The target was a BppU N-terminal domain-containing protein from Streptosporangiaceae. Its site combined the N-terminal segment, a strand with backbone groups available for pairing, and a neighboring hydrophobic patch flanked by basic side chains.

Target sequence: MAGIYRLKIDQGSTVKRALRWLRNGVPVDLTGAKARMEIRTSAGGTLLHRLDTINGGLVLGGTDGTIQILIPAAASTAWGTLQGVYDLEVIFPDETVTRLIQGTVAISAEVTTGE

The starting binder was an antibody Fv: VH: QVQLVQSGAEVKKPGSSVKVSCKASGGSFSNDGVGWVRQAPGQGLEWVGSVIIIRDKPNYARKFQGRVTITADKSSNIAYMELTSLRFEDTAVYYCARLIAPDIQFLDGGLQYRMDVWGQGTTVTVSS VL: QSALTQPPSASGSPGQSVTISCTGTYNDVDDYEVVSWYQQHAGKVPKLMIFENHKRPSGVPDRFSGSKSGNTASLTVSGLQAEDEADYYCSSNEDKGGSFVFGGGTKLTVL

Predicted complex (target, then binder):
């Protein structure tokens, strides 16, 4: 069952988060795996942002079991909501798909606007 | 199955120190930490602090900062909690517990462990 | 300093469900923190019942369930039995420094 974690985002700021996936205290080997994560207004709602191992929004750390979540500042500036939901899925080379984490996204509105 | 066996009850005077031991048997602390929790008579559980054995990294509740030292010896599977400058309100049962890491660890997050195995408790009585 | 607030008591009759809340006063429960629940019978050592918000250790009956929504975690005991009478504590991380904190405890009485 996926872990439930709240993600906090300051609108218009770069987000860098890192996590490690462990099993019995041992890092899970992510070599050759892919990952994807969508942030939406609600389950089945409007897509706010997509991250994956192809677009560089998710960076996997191989045998270290790490996953970096990278959201550029420009992505959140255009969001029309202060709350969303997400999940993060890992796809292994054998095509096994694991939903690793899911939860809500809390978005703090930016006060300073502009370029 | 891992069991945690603690040292026996202690009666101490105010201003003195106590050192409680916690020995793991049937397993080890190797990738896990040891946490310490106390319970004063008729009161709830109170976190004292921990050490992550493989990293030798202690973490103490702010209330006990400067008065507590938590150590562990991986080779003997014994952990210790030493509390100094004892006060009457330090009268409590002191438990050790094995810490287990979660499956997901945020690298910028705080301590996110659970306590799955508990020692039997050590009663520390501070009286004049 | 952050605290976890639990009701001091809860009660139910055999066969009913009871839910015990655990609310962070400083968003302790919201900030990537996991909540665990511990059961303590009178004179006994605490026992882990729920970890990582909703997971049960092996040997814990499935009538014990946990959930988390916003800054509130909940322990639900369904099909209440006499042996469920105990004190229940939630725990989580403090948002500053990553230290642990326990709720004040809830005495569950089976009527």
């Amino acid at each position: 069952m996926a872990g439930i974690y709240r993600l906090k985002i300051d609108q218009g700021s770069t987000v860098k988060r890192a996590l490690r996936w462990l099993r019995n205290g041992v890092p899970v080997d992510l070599t050759g795996a892919k990952a994807r994560m969508e942030i939406r207004t609600s389950a089945g709602g409007t897509l706010l942002h997509r991250l994956d191992t192809i677009n560089g929004g998710l960076v996997l750390g191989g045998t270290d079991g790490t996953i970096q979540i990278l959201i550029p500042a420009a992505a959140s500036t255009a969001w029309g909501t202060l709350q969303g939901v997400y999940d993060l899925e890992v796809i292994f080379p054998d095509e096994t798909v694991t939903r690793l984490i899911q939860g809500t996204v809390a978005i703090s509105a930016e006060v300073t606007t502009g370029e | 199955q891992v069991q945690l066996v603690q040292s026996g009850a202690e009666v101490k005077k105010p201003g003195s120190s106590v050192k409680v031991s916690c020995k793991a048997s049937g397993g080890s602390f190797s990738n896990d930490g040891v946490g310490w929790v106390r319970q004063a008579p008729g009161q709830g559980l109170e976190w004292v602090g921990s050490v992550i054995i493989i990293r030798d990294k202690p973490n103490y509740a702010r209330k006990f900062q400067g008065r507590v030292t938590i150590t562990a010896d991986k080779s003997s599977n014994i952990a210790y909690m030493e509390l100094t400058s004892l006060r009457f309100e330090d009268t409590a049962v002191y438990y050790c517990a094995r810490l287990i890491a979660p499956d997901i660890q945020f690298l910028d997050g705080g301590l996110q462990y659970r306590m799955d195995v508990w020692g039997q408790g050590t009663t520390v009585t501070v009286s004049s | 300093q952050s605290a976890l607030t639990q009701p001091p008591s809860a009660s139910g009759s055999p066969g009913q469900s009871v839910t015990i809340s655990c609310t962070g006063t400083y968003n302790d429960v919201d900030d990537y923190e996991v909540v665990s629940w511990y059961q303590q019978h009178a004179g006994k050592v605490p026992k882990l019942m729920i970890f990582e918000n909703h997971k049960r250790p092996s040997g814990v009956p499935d009538r014990f369930s946990g959930s988390k929504s916003g800054n509130t975690a909940s322990l639900t005991v369904s099909g209440l039995q006499a042996e469920d009478e105990a004190d229940y504590y939630c725990s989580s991380n403090e948002d500053k420094g990553g230290s642990f904190v326990f709720g004040g405890g809830t005495k569950l009485t089976v009527l």

Residues are numbered sequentially along each chain. All structures and binding effects described here were predicted by computation, and none is an experimental result.

In the starting complex, heavy-chain D103, Q105 and L107 of CDR-H3 paired their backbone with that of target L22, R20 and A18. Between them, heavy-chain I104 and F106 rested on the patch around target Y5 and L19. The light chain met target M1, Y5, R6 and R17. Each variant was built on, and compared with, the best design up to that point, called the parent.

The first variant combined heavy-chain I100->R with light-chain E33->N and was computed to be favorable. Isoleucine had made no lasting contact, whereas the longer, polar arginine hydrogen-bonded to target N24. Light-chain position 33 stayed out of steady contact, and light-chain K55 gained a hydrogen bond to the backbone of target M1. The new bonds plausibly helped, though neither mutation was tested alone. Both were carried forward.

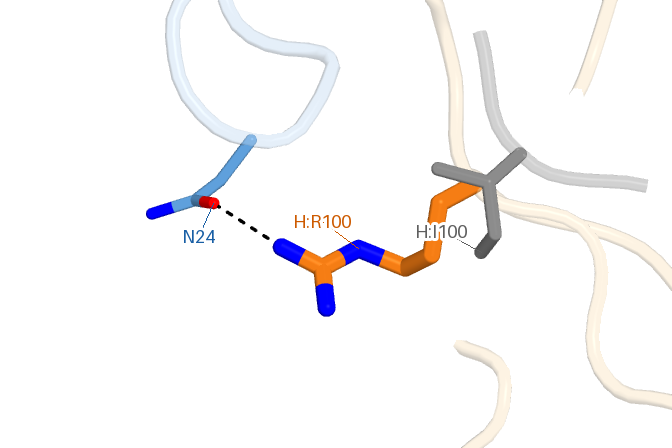
Heavy-chain I100->R beside target N24, with the old side chain in gray, the new one in orange and the target in blue. The close-ups each come from a single predicted structure, whose polar contacts are dashed; a bond that most other predictions lack is treated as absent in the text.

Heavy-chain N31->E with light-chain Y32->D was computed to be unfavorable, and the parent stood. The glutamate gave up faint contacts with target G25 and V26, while the aspartate formed a salt bridge with target R17, which tyrosine had only grazed. Losses elsewhere may have outweighed that bridge: light-chain D30 lost its salt bridge to target R6, and heavy-chain Q105 and light-chain K55 lost hydrogen bonds to target R20 and M1.

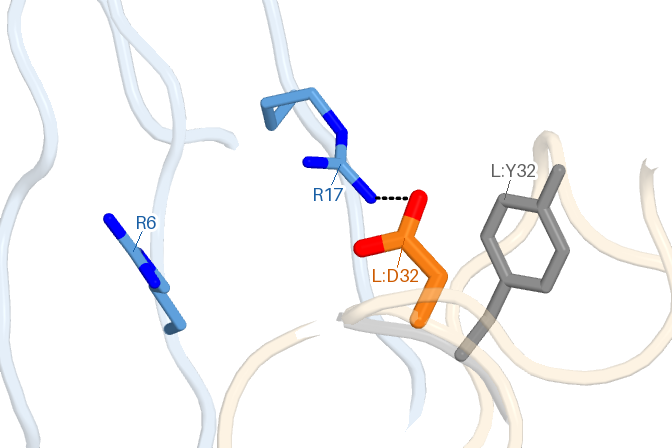
Light-chain Y32->D with target R6 and R17.

On its own, heavy-chain G110->P was computed to be unfavorable and was dropped. Neither residue held a steady contact with the target. Heavy-chain D103 and I104 gained contacts, but polar links to target A2, R6 and R20 disappeared. Proline restricts the backbone far more than glycine, so it may have acted by reshaping CDR-H3.

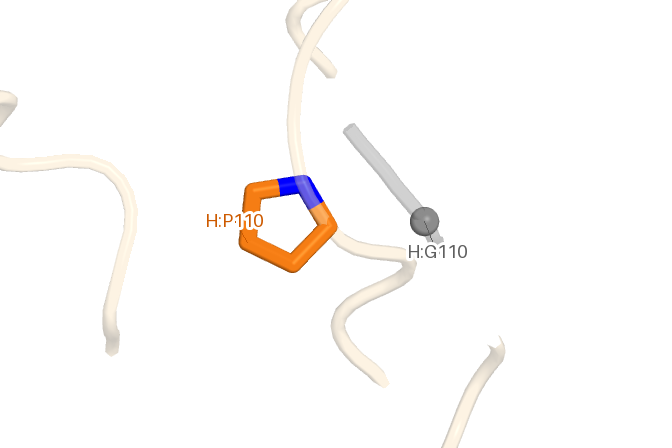
Heavy-chain G110->P, with no target residue near enough to be shown.

Heavy-chain F106->W was computed to be roughly neutral, so phenylalanine stayed. The larger indole kept the contacts with target Y5 and L19 and extended to L7, I69 and I101. The patch evidently had room for it, but the wider contact brought no clear predicted gain.

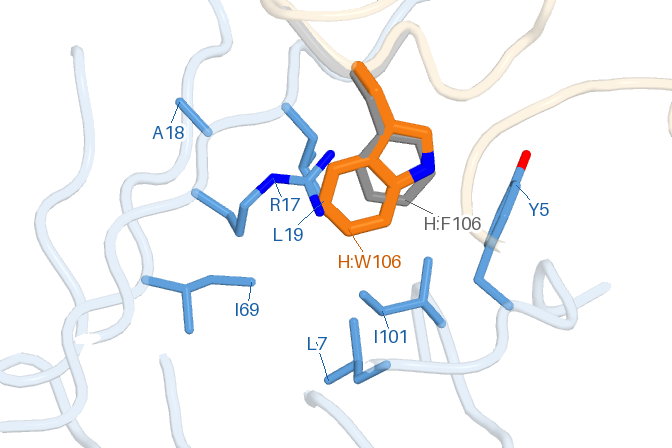
Heavy-chain F106->W among target Y5, L7, L19, I69 and I101.

A variant carrying heavy-chain R100->F and I104->L with light-chain D31->W was computed to be strongly unfavorable and was discarded. Phenylalanine could not keep the hydrogen bond to target N24, and leucine exchanged contact with target Y5 for W21. Tryptophan, like the aspartate before it, only skimmed the target, and neighboring light-chain D30 lost its salt bridge to target R6. Any of these changes could have contributed.

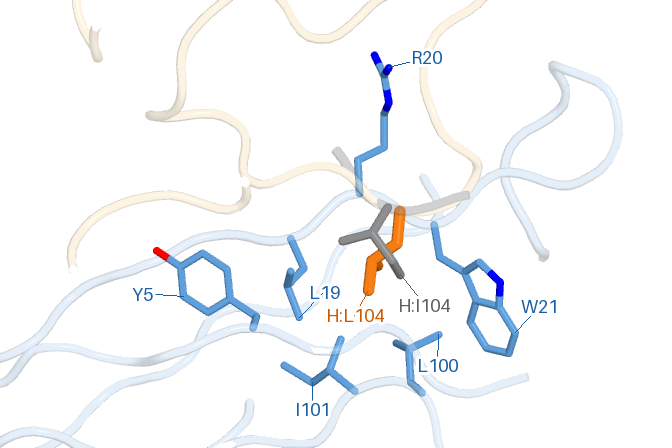
Heavy-chain I104->L among target Y5, L19, W21, L100 and I101.

Heavy-chain P102->A was computed to be strongly favorable and entered the parent. Both residues merely brushed target L22, while heavy-chain Q105 settled against L22 and lost a hydrogen bond to target R20. These small shifts did not explain so large an effect. One possibility is that removing the proline ring let the adjoining backbone fit the target strand with less strain.

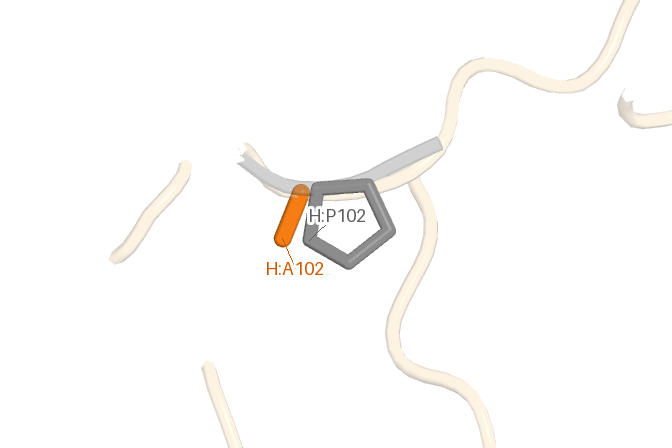
Heavy-chain P102->A, with no target residue close enough to be drawn.

Together, heavy-chain D103->V and light-chain Y32->F were computed to be strongly unfavorable, and neither was kept. Valine preserved the backbone hydrogen bond to target L22. Phenylalanine lay against target Y5 and R17 but, lacking a hydroxyl, lost tyrosine's hydrogen bond to R17. The light chain also lost a salt bridge to target K8 and contacts with M1, which suggested that the cost arose on its side of the interface.

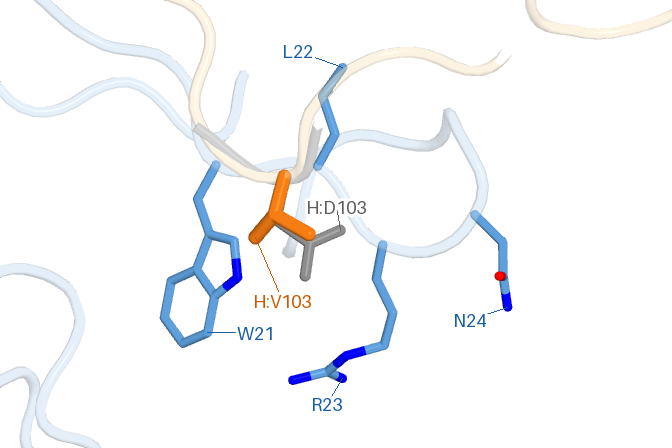
Heavy-chain D103->V near target W21, L22, R23 and N24.

The combination of heavy-chain A102->F and F106->Y with light-chain D31->E was computed to be strongly unfavorable and was set aside. The new phenylalanine still only brushed target L22, and the tyrosine lost its predecessor's contact with target R17. Light-chain D31 had formed salt bridges with target R6 and K8, but the longer glutamate turned to R17 instead. Light-chain K55 also left target M1. The penalty could not be assigned to one mutation.

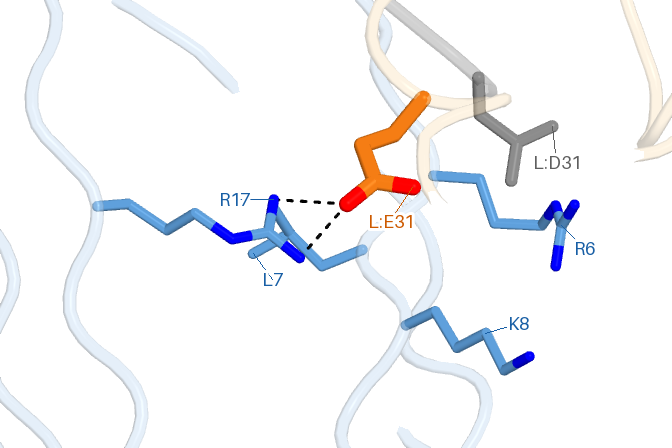
Light-chain D31->E with target R6, L7, K8 and R17.

Pairing heavy-chain D103->V with light-chain K55->L was computed to be strongly unfavorable, leaving the parent unchanged. Valine again maintained the backbone pairing with target L22. Leucine still touched target M1 but lacked lysine's hydrogen bond to its backbone. A hydrocarbon side chain cannot replace an amino group as a donor, which may have accounted for part of the loss.

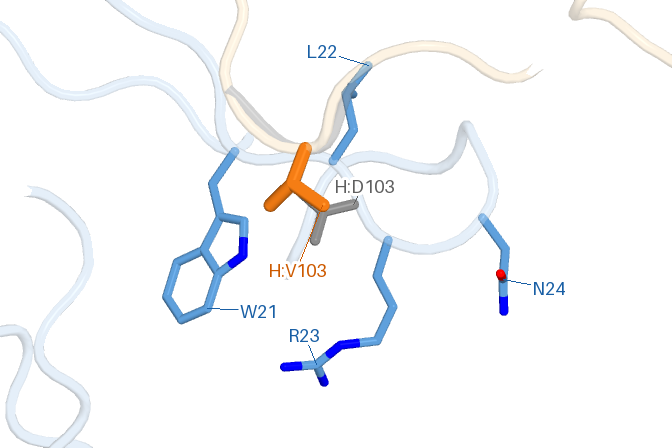
Heavy-chain D103->V alongside target W21 through N24.

Heavy-chain L107->V, made with light-chain D31->E and Y32->H, was computed to be about neutral and was not adopted. Valine retained the backbone bond to target A18 and the contacts with A18, L19 and R20. Glutamate again moved from target R6 and K8 to R17, while light-chain D30 gained contact with K8. Histidine lost tyrosine's packing against target R17 but kept a hydrogen bond to it. Conserving these kinds of interaction probably made the set tolerable.

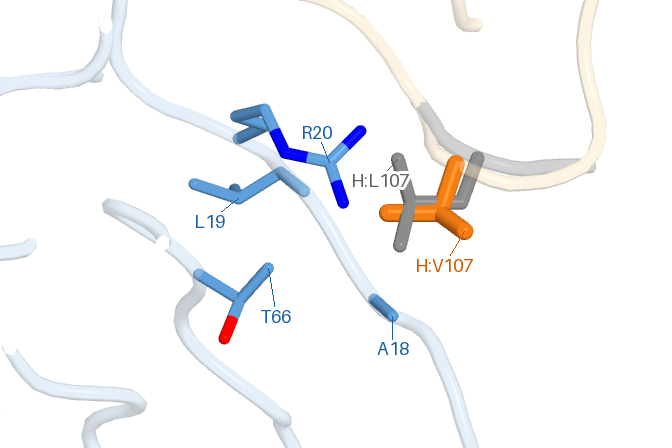
Heavy-chain L107->V beside target A18, L19, R20 and T66.

The single mutation light-chain V34->L was computed to be unfavorable, so valine remained. Either side chain rested on target Y5. Heavy-chain F106 gained contact with target L7, but heavy-chain Q105 drew away from target L22, and the light chain lost polar links to target K8 and M1. The extra bulk may have nudged the surrounding loops out of position.

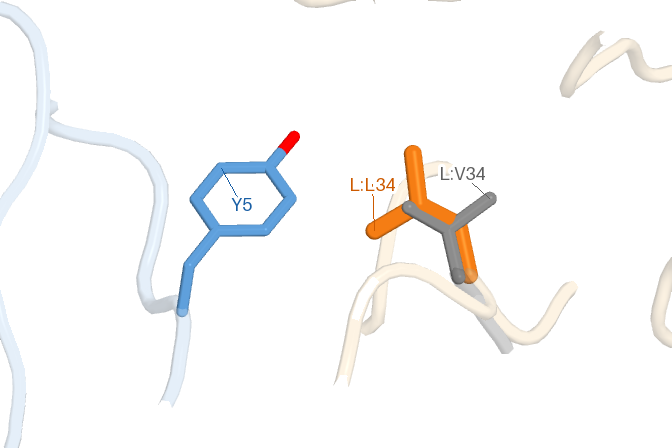
Light-chain V34->L next to target Y5.

Light-chain H54->N was computed to be unfavorable and was not retained. Histidine had lain against target M1 and I4 and hydrogen-bonded to the backbone of A2. Asparagine kept only the M1 contact, and adjacent light-chain K55 lost its hydrogen bond to M1. The imidazole seemed to suit the N-terminus by offering both a flat surface and a polar group.

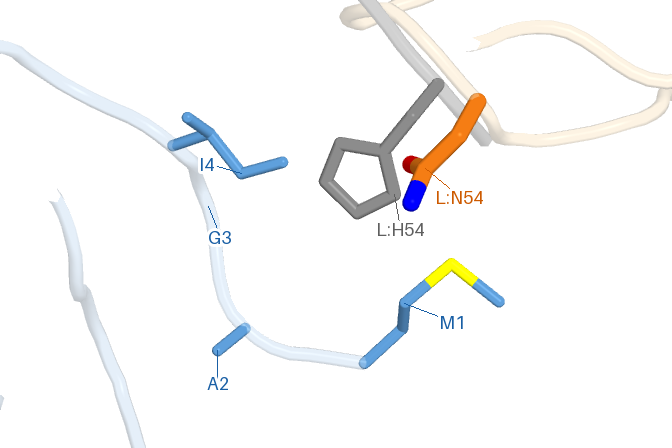
Light-chain H54->N with target M1, A2, G3 and I4.

When heavy-chain F106->Y and L107->M were combined, the result was computed to be strongly unfavorable, and the parent stood. Methionine reproduced leucine's contacts along target A18 to R20. Tyrosine kept target Y5 but lost R17 and L19, and light-chain K55 lost its bond to target M1. Since tryptophan had been tolerated, a hydroxyl near the hydrophobic patch was a likelier problem than size, although tyrosine was never tested alone.

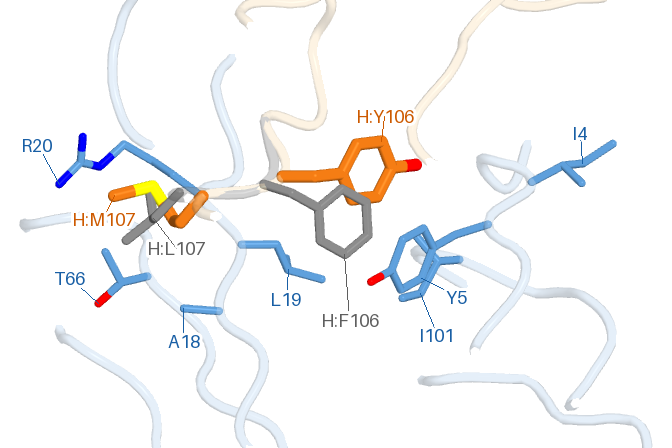
Heavy-chain F106->Y and L107->M among target Y5, A18, L19, R20 and I101.

The adjacent heavy-chain mutations A102->P, D103->E and I104->L were computed to be strongly unfavorable and were rejected. Proline still grazed target L22, and glutamate kept the backbone bond to it, but leucine again lost target Y5. Other contacts with target K8, L19 and L22 also lapsed. Restoring proline reversed an earlier large gain and probably contributed, so leucine's share remained uncertain.

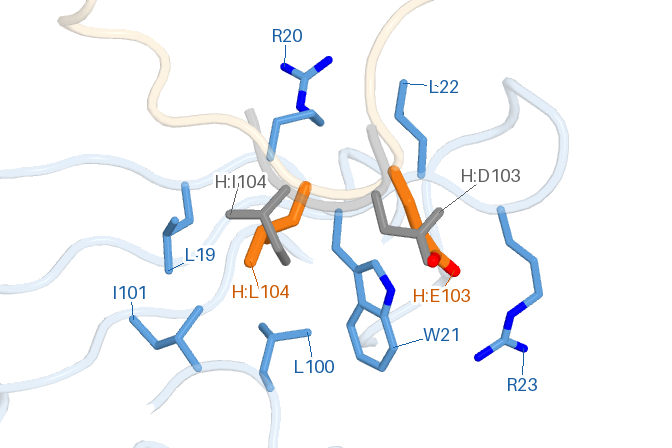
Heavy-chain D103->E and I104->L near target L19, W21, L22, L100 and I101.

Heavy-chain D32->L and I104->V, together with light-chain D28->N, were computed to be favorable and formed the new parent. Valine gave up target W21 but held Y5, L19, L100 and I101. Like isoleucine it is beta-branched, a shape that suits an extended strand. Heavy-chain position 32 lost a faint contact with target G25, light-chain position 28 stayed out of steady contact, and light-chain Y32 gained contact with target L7. The contacts did not reveal which mutation helped.

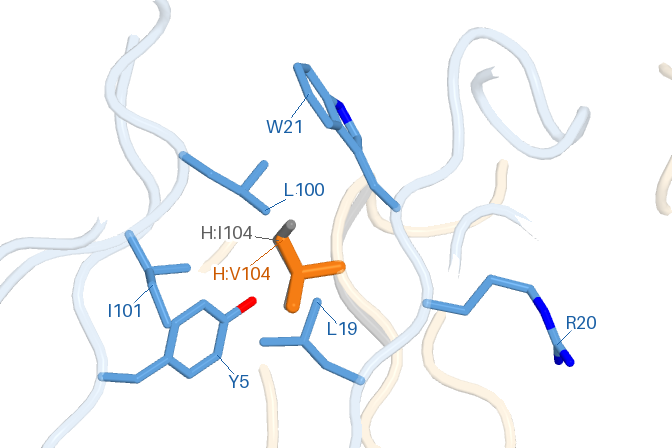
Heavy-chain I104->V among target Y5, L19, W21, L100 and I101.

Heavy-chain A102->V was computed to be unfavorable, and alanine was kept. Valine added only a glancing contact with target Y5 to the existing one with L22, which did not explain the decline. Taken with the proline and phenylalanine variants, the result suggested that the loop preferred a small residue here.

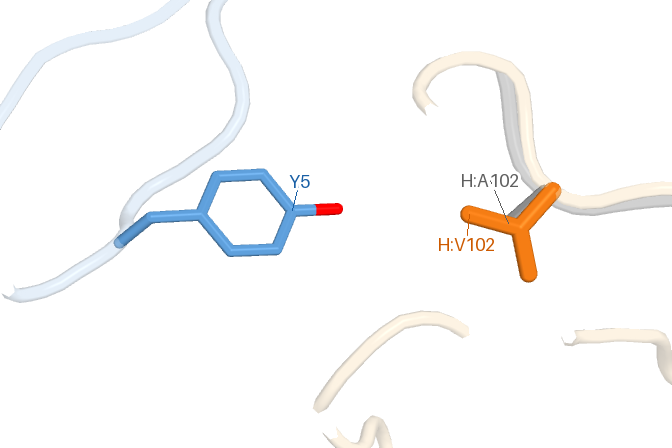
Heavy-chain A102->V near target Y5.

Tested alone, heavy-chain D103->V was computed to be essentially neutral, and aspartate stayed. The bond to target L22 persisted, as expected for an interaction between backbones. Although the parent had since changed, this pointed to light-chain Y32->F and K55->L as the likelier causes of the large penalties in the earlier pairs.

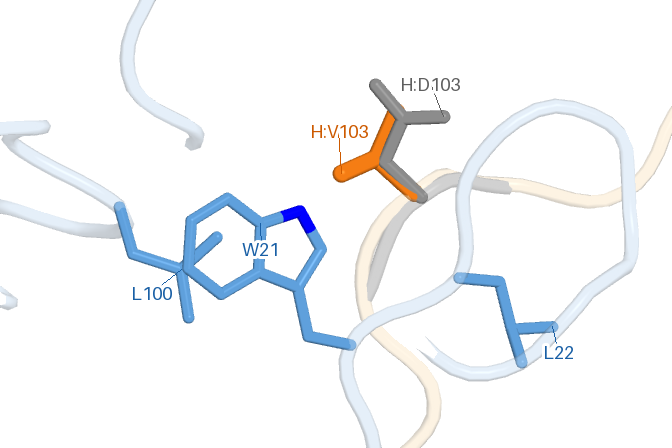
Heavy-chain D103->V with target W21, L22 and L100.

The best design overall carried heavy-chain D32->L, I100->R, P102->A and I104->V with light-chain D28->N and E33->N. Relative to the start, this set was computed to be strongly favorable, and the interface was predicted with confidence.

Final design: VH: QVQLVQSGAEVKKPGSSVKVSCKASGGSFSNLGVGWVRQAPGQGLEWVGSVIIIRDKPNYARKFQGRVTITADKSSNIAYMELTSLRFEDTAVYYCARLRAADVQFLDGGLQYRMDVWGQGTTVTVSS VL: QSALTQPPSASGSPGQSVTISCTGTYNNVDDYNVVSWYQQHAGKVPKLMIFENHKRPSGVPDRFSGSKSGNTASLTVSGLQAEDEADYYCSSNEDKGGSFVFGGGTKLTVL

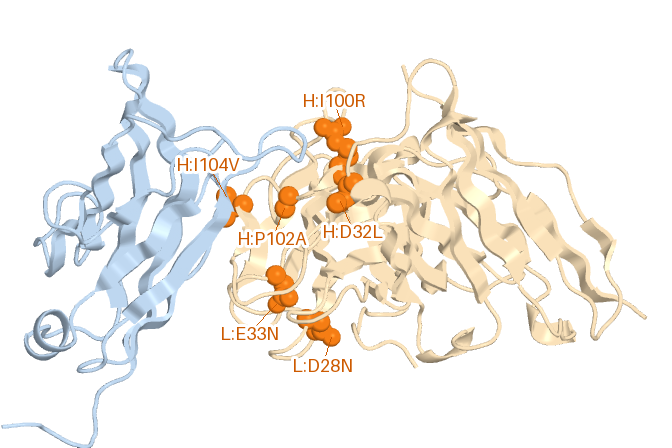
The whole final complex, with the target in pale blue, the binder in pale orange and the side chains that differ from the start as orange spheres.

The predictions favored a CDR-H3 that paired with target A18, R20 and L22 through the backbone of heavy-chain positions 107, 105 and 103, with valine tolerated at 103 and 107. The hydrophobic patch was best served by a beta-branched residue at heavy-chain 104 and phenylalanine or tryptophan at 106. Alanine at heavy-chain 102 gave the clearest single gain, and arginine at 100 supplied a hydrogen bond to target N24.

On the light chain, the favored designs placed aspartates at 30 and 31 near target R6 and K8, a hydrogen-bonding ring at 32 against target R17, and a compact valine at 34 on target Y5. Light-chain H54 and K55 held the target's N-terminus. The predictions argued against proline at heavy-chain 102 or 110, added bulk at heavy-chain 102 or light-chain 34, and asparagine at light-chain 54. Less certainly, because the mutations came in combinations, they also disfavored leucine at heavy-chain 104, tyrosine at heavy-chain 106, and removal of the hydrogen-bonding groups at light-chain 32 and 55.